The target was a nucleotidyltransferase from Chroococcales.

Target sequence: MSTALDLSQEQWSSYKGAKLPAIQSDHERWQRGWQVAYFLAHLLREQFGATQVAVFGSLSNREDFDIYSDLDLIVWGIHPTRFYQAVAAVTAVSNEFEVDLVDGDTPPLHLSKSLSGALAI

Starting binder sequence: SAFMSEAFRELMRVAKAGGTQEELFSVLDRVKEKYGADVDAEEVKRKVREEVKHTDNLIDMIIVIMGALH

Co-folded model of the target and the binder:
């Protein structure tokens, strides 16, 4: 576990690779989005001490998901001094998806309705 | 689960060390056996080969593996 906690932004950038082959349908992109989200949840837990992770926004509602959709994640339990590192790590993983990471321990007030349908992963 | 946590840690250890797809598959087999996980490891390997056939990027492979193990 200590080696996972020592990863830097540069180490994460060096692990970044070529995208998976382009998929022609919104459904296949949605499935790839969930694959990335599950990977990110494990990364946040194992490398940053996250105690809970959830998806919200369009990933959680297939009808709202399209080729422009981001991955919206909310996370709890990350020490405040490490949150910026966690953001950097999750945004560096995928070339296909932009990732928005919300700190669930200090959630923005304007997102309270968006978070009502969040799905724990 | 302890299985998912160890699978992730060991797969990432291979990727950090600059390993190979074969090493990732060996990790999957070893962790599955250790925990007695009800996982079709050959189907997971097939998905990795199909979905990541254009690159040797280990992080992309681990993404597919972890998604298939969910």
């Amino acid at each position: 576990m200590s080696t996972a906690l020592d990863l830097s932004q540069e180490q994460w950038s060096s692990y970044k690779g070529a995208k998976l082959p382009a998929i022609q349908s919104d459904h296949e992109r949605w499935q790839r989005g969930w694959q990335v989200a599950y990977f990110l949840a494990h990364l946040l837990r194992e490398q940053f001490g996250a105690t809970q992770v959830a998806v919200f926004g369009s990933l959680s509602n297939r009808e709202d998901f399209d080729i422009y959709s981001d991955l919206d994640l909310i996370v709890w339990g990350i020490h405040p001094t490490r949150f910026y590192q966690a953001v950097a790590a999750v945004t560096a993983v995928s070339n296909e998806f932009e990732v928005d990471l919300v700190d669930g321990d200090t959630p923005p007030l304007h997102l309270s309705k968006s978070l009502s349908g969040a799905l724990a992963i | 689960s302890a299985f998912m946590s160890e699978a992730f840690r060991e797969l990432m250890r291979v990727a950090k060390a600059g390993g190979t797809q074969e090493e990732l598959f060996s990790v999957l087999d070893r962790v599955k056996e250790k925990y007695g996980a009800d996982v079709d490891a050959e189907e997971v390997k097939r998905k990795v080969r199909e979905e990541v056939k254009h690159t040797d990027n280990l992080i992309d492979m681990i993404i597919v593996i972890m998604g298939a193990l969910h």

All structures described here, and every gain, loss or lack of effect, were computed rather than measured.

The first design made three changes in the binder's first helix, M4V, F8E and A15F, and the modelled interface deteriorated sharply. In the starting binder, M4 had rested against target H42, while F8 had lain among target F39, H42, L43 and E46. The variant could not be placed reliably on the target. Glutamate would put a negative charge beside hydrophobic side chains and the acidic E46, a plausible penalty, although the three changes could not be separated. The starting binder remained the parent sequence.

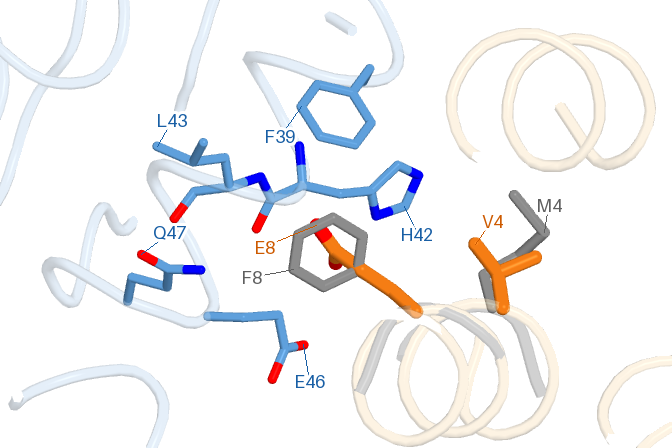
F8E and M4V are laid onto the parent's pose, with old side chains in gray, new ones in orange, and target F39, H42, L43, E46 and Q47 in blue. Each close-up shows one of several predicted models, with close polar atoms joined by dashes; the discussion ignores those that don't recur across predictions.

Combining F8E and A15R with I59R, in the fourth helix, also caused a large deterioration. Binder I59 had packed against target Y15 and F39, sharing the latter with binder F8. No dependable arrangement of the complex emerged. Replacing two hydrophobic neighbors of F39 with charged residues probably made that ring costly to bury, but no single change could be blamed, and none was kept.

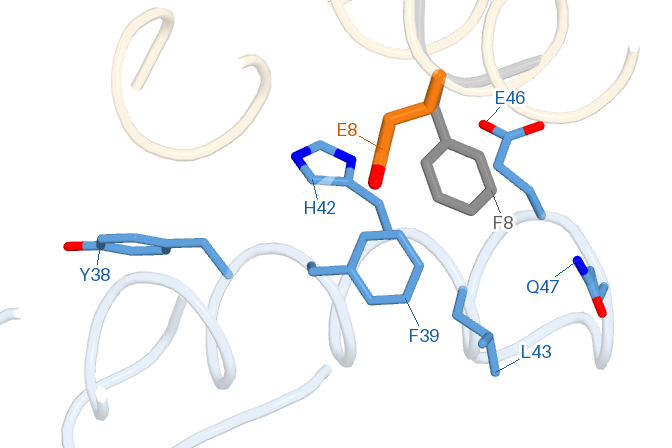
F8E is superimposed on the parent's pose beside target Y38, F39, H42, L43, E46 and Q47.

With T55S in a loop, M61K in the fourth helix and H70Q at the C terminus, the modelled interface was essentially unchanged in quality. Binder T55 had only grazed target A18, and neither S55 nor either residue at position 61 made a lasting contact. Q70 still lay against target Y38 but lacked the hydrogen bond that H70 had made to it. The binder shifted, and its E51 lost a hydrogen bond to target Q35. Both bonds thus appeared dispensable in this setting. The parent sequence was retained.

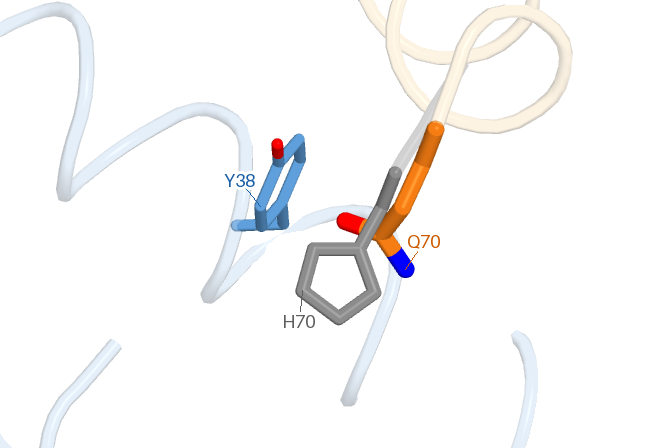
H70Q is shown with target Y38.

H70N alone made the modelled interface much worse. Where histidine had both packed against target Y38 and hydrogen-bonded to it, asparagine left the binder without a well-defined position. Asparagine carries the same amide as glutamine on a side chain one carbon shorter, so the contrast with the previous design suggested that reach mattered here. H70 stayed.

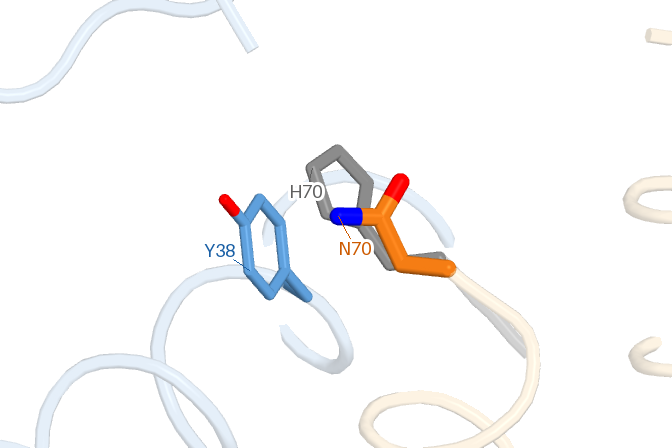
H70N is overlaid on the parent's pose next to target Y38.

The next design carried only A15F, in the first helix, and the modelled interface deteriorated greatly. Binder A15 had just brushed target Y15, and the phenylalanine variant gave no trustworthy complex. A light contact does not imply an empty pocket, and the large ring may have had nowhere to fit. This change, which was discarded, could by itself have accounted for the first design's result.

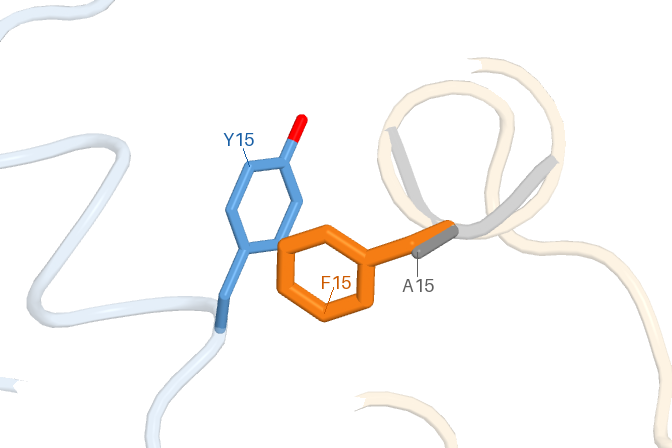
A15F is laid onto the parent's pose near target Y15.

Pairing K16Q in the first helix with N57E in the loop before the fourth led to a severe deterioration. Binder K16 had leaned on target L7, while binder N57 had touched target G17 and hydrogen-bonded to the backbone of Y15. The variant's placement was uncertain. Glutamate is longer than asparagine and its charged side chain cannot donate a hydrogen bond, which may have mattered, as may the loss of lysine. Neither change was adopted.

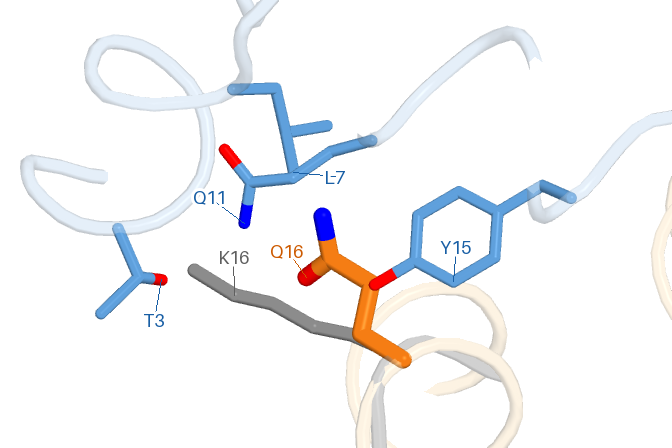
K16Q is superimposed on the parent's pose with target T3, L7, Q11 and Y15.

When M4Q in the first helix was combined with M66F in the fourth, the modelled interface improved. Both methionines had packed against target H42. Afterward the binder sat somewhat differently, with F66 maintaining that contact and Q4 scarcely reaching the histidine. An aromatic ring can offer histidine a broad, flat surface, and glutamine suits a partly exposed site, so either change might have helped. Both entered the parent sequence.

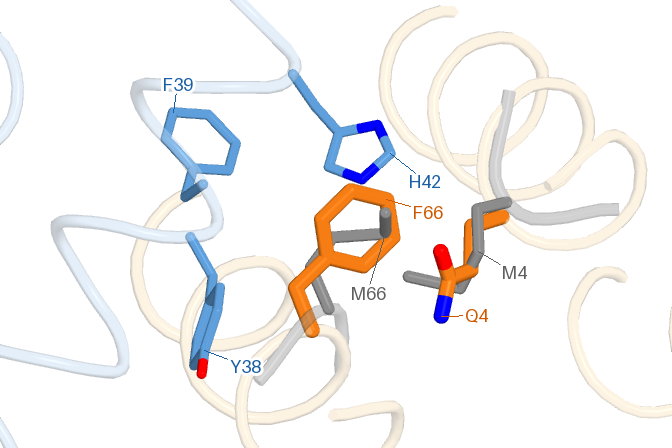
M66F and M4Q are shown with target Y38, F39 and H42.

F8L, made on this new parent, caused the modelled interface to deteriorate steeply. The phenylalanine had spanned target F39, H42, L43 and E46, whereas the leucine variant found no convincing fit. Because leucine is also hydrophobic, this single change suggested that position 8 needed the size or flat shape of an aromatic ring as well. Leucine was not kept.

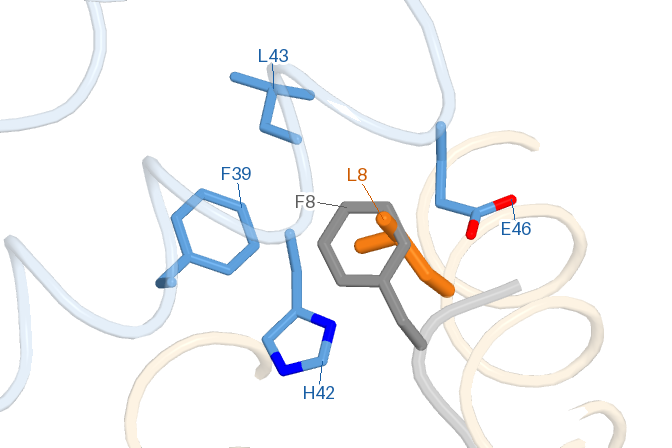
F8L is shown among target F39, H42, L43 and E46.

F8Y, at the same position, improved the modelled interface. Tyrosine preserved the packing against target F39, H42, L43 and E46. Elsewhere, binder F66 gained contacts with target Y38 and F39, while the hydrogen bond from binder E51 to target Q35 disappeared. The added hydroxyl showed no hydrogen bond to the target in this model, so the benefit may have come from a subtly better seating of the helices. Y8 was carried forward.

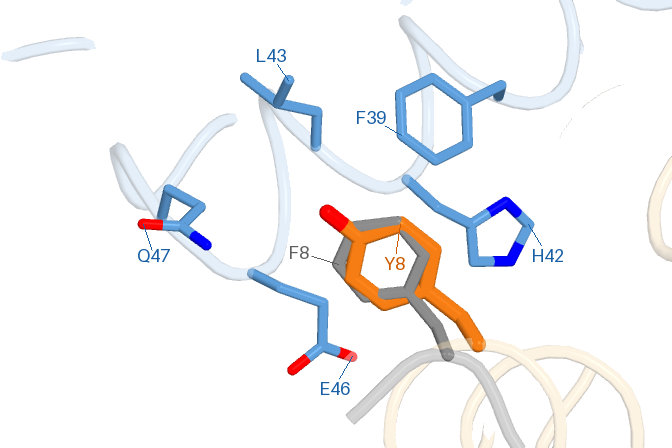
F8Y is shown among target F39, H42, L43, E46 and Q47.

Three changes in the fourth helix, I59M, I62Q and I63R, together produced a large deterioration. All three isoleucines had contacted target F39, and I63 had also covered target Q35 and V36. With the replacements, the complex could not be modelled with confidence. Polar glutamine and charged arginine probably disrupted the hydrophobic cluster around F39, although the individual effects were unresolved. The isoleucines were retained.

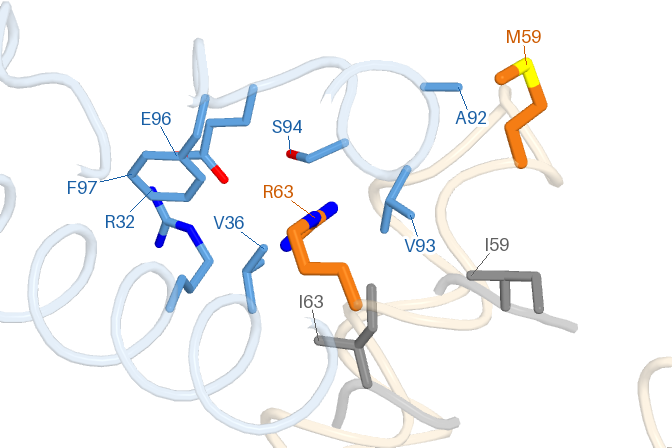
I63R and I59M are overlaid on the parent's pose with target R32, V36, A92, V93, S94, E96 and F97.

The modelled interface deteriorated markedly with H70F. The terminal histidine had rested on target Y38, and phenylalanine reached both Y38 and H42, while binder R9 stopped packing against target E46. These contacts did not readily explain so large a decline. They did show that touching more of the target need not give a better design. The parent sequence kept H70.

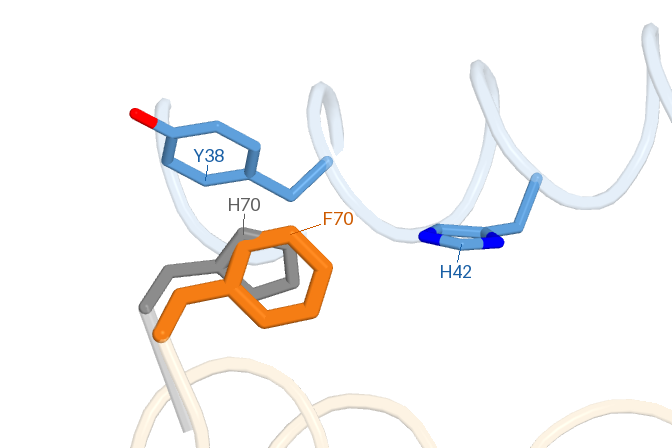
H70F is shown beside target Y38 and H42.

R9S, in the first helix, made the modelled interface worse. Arginine had lain along target E46 and formed a salt bridge with it, whereas serine made only glancing contact. The short, neutral side chain supplied neither the reach nor the complementary charge, which was the likely cause. R9 was retained.

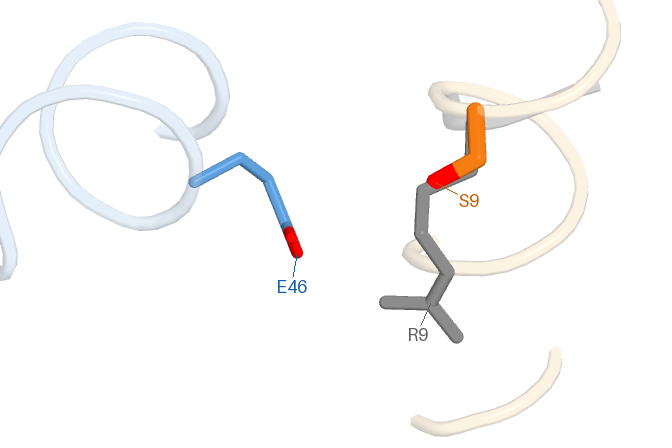
R9S is shown with target E46.

A design with K16P in the first helix and K47R in the third also brought a deterioration. In the parent, binder K16 only skimmed target Q47, and proline made no persistent contact. Binder position 47 went from no steady contact to a faint one with target Q35. Such small differences explained little. Proline lacks a backbone amide hydrogen and may have disturbed its helix, but it was not tested alone. Both changes were dropped.

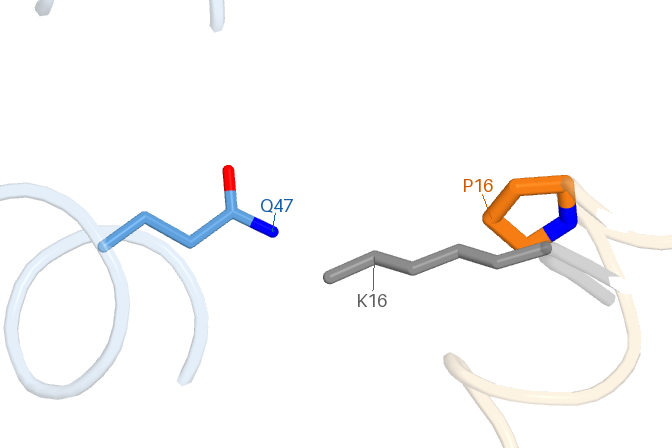
K16P is shown with target Q47.

After Y8W, I59M and H70S were introduced together, the modelled interface deteriorated substantially. W8 touched the same target residues as Y8, and M59 still met target F39, but S70 gave up the contact with target Y38. That loss was consistent with a need for reach at the C terminus. The bulkier tryptophan or the more flexible methionine could also have fitted less well, and the parent sequence stood.

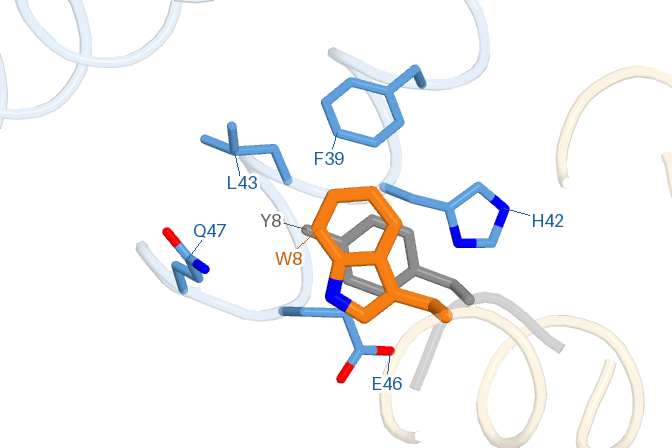
Y8W is shown among target F39, H42, L43, E46 and Q47.

The next design combined V31L in the second helix with F66M and G67A in the fourth, and the modelled interface improved. Position 31 had no regular contact with the target before or after. The restored M66 kept target H42 but relinquished Y38 and F39, while A67 packed against target Q35, which glycine had hardly reached. Binder E51 regained its hydrogen bond to Q35, and binder R9 lost its packing on target E46 but kept the salt bridge. Alanine adds a methyl group and favors a helix more than glycine does, making it a plausible contributor, though its effect was not isolated. All three changes joined the parent sequence.

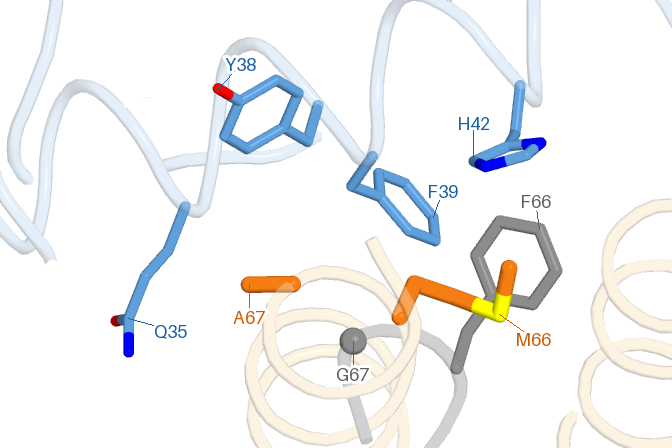
F66M and G67A are shown with target Q35, Y38, F39 and H42.

R9Y together with I63A caused a severe deterioration. Binder R9 had supplied the salt bridge to target E46, and binder I63 had covered target Q35, V36 and F39. The variant had no reliable placement. Tyrosine lacks the positive charge and alanine much of the hydrophobic bulk, so the design probably weakened both contacting helices at once. It was set aside.

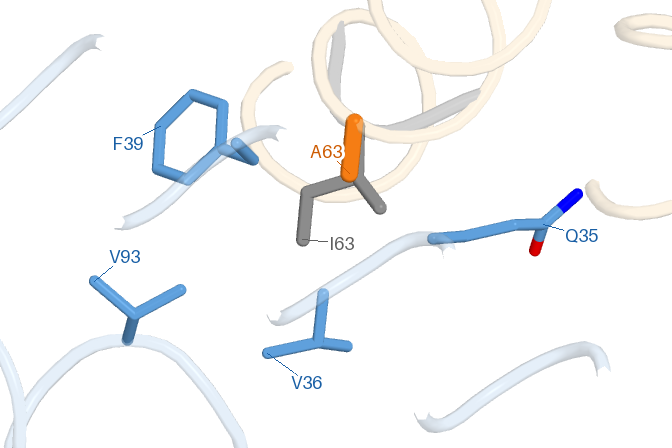
I63A is laid onto the parent's pose near target Q35, V36, F39 and V93.

With Y8I, R9K and A67L, the modelled interface deteriorated sharply. In this parent, binder Y8 made a hydrogen bond to target Q47 in addition to its ring contacts, R9 paired with target E46, and A67 lay against target Q35. No credible complex was obtained for the variant. Losing the ring recalled F8L, although leucine might also have crowded Q35, and lysine might have paired less well with E46. None of these changes was kept.

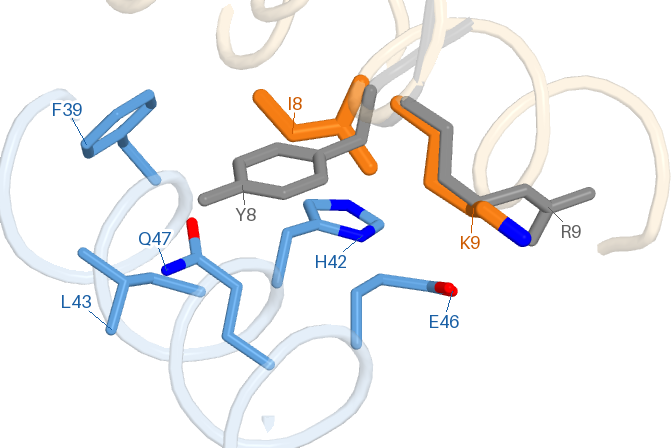
Y8I and R9K are superimposed on the parent's pose with target F39, H42, L43, E46 and Q47.

The best design overall carried M4Q, F8Y, V31L and G67A, with position 66 returned to its original methionine. Its interface was predicted with confidence and was greatly improved over that of the starting binder.

Final binder sequence: SAFQSEAYRELMRVAKAGGTQEELFSVLDRLKEKYGADVDAEEVKRKVREEVKHTDNLIDMIIVIMAALH

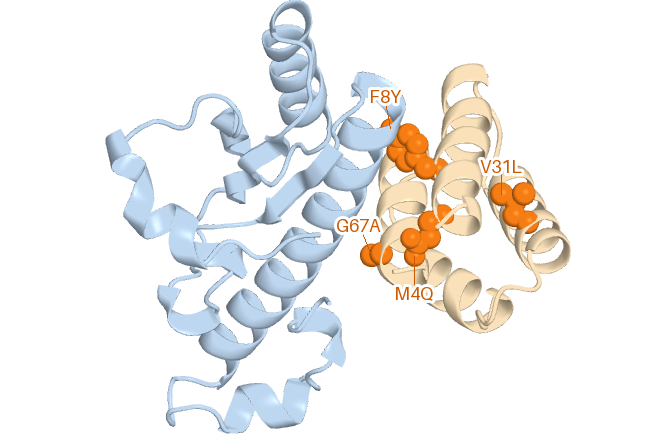
The whole final complex is shown with the target in pale blue, the binder in pale orange, and side chains that differ from the start as orange spheres.

For this target, the predictions favored a binder that covered the helical surface from Q35 to Q47 with its own first and fourth helices. Binder position 8 called for an aromatic ring against target F39, H42, L43 and E46, with tyrosine preferred to phenylalanine. Hydrophobic binder residues M12, I59, I62 and I63 surrounded target F39, and either methionine or phenylalanine at position 66 served against target H42. Polar contacts flanked this core: binder S5 and the long, positive R9 engaged target E46, while binder E51 hydrogen-bonded to target Q35, against which the small A67 also packed. At position 70, histidine suited target Y38, and glutamine appeared tolerable.

Single changes argued against leucine at binder position 8, serine at 9, a bulky ring at 15, and asparagine or phenylalanine at 70. Less directly, because the changes came in combination, the predictions also disfavored placing charged or polar residues in the cluster around target F39, trimming binder I63, replacing binder N57 with glutamate, and putting proline in the first helix.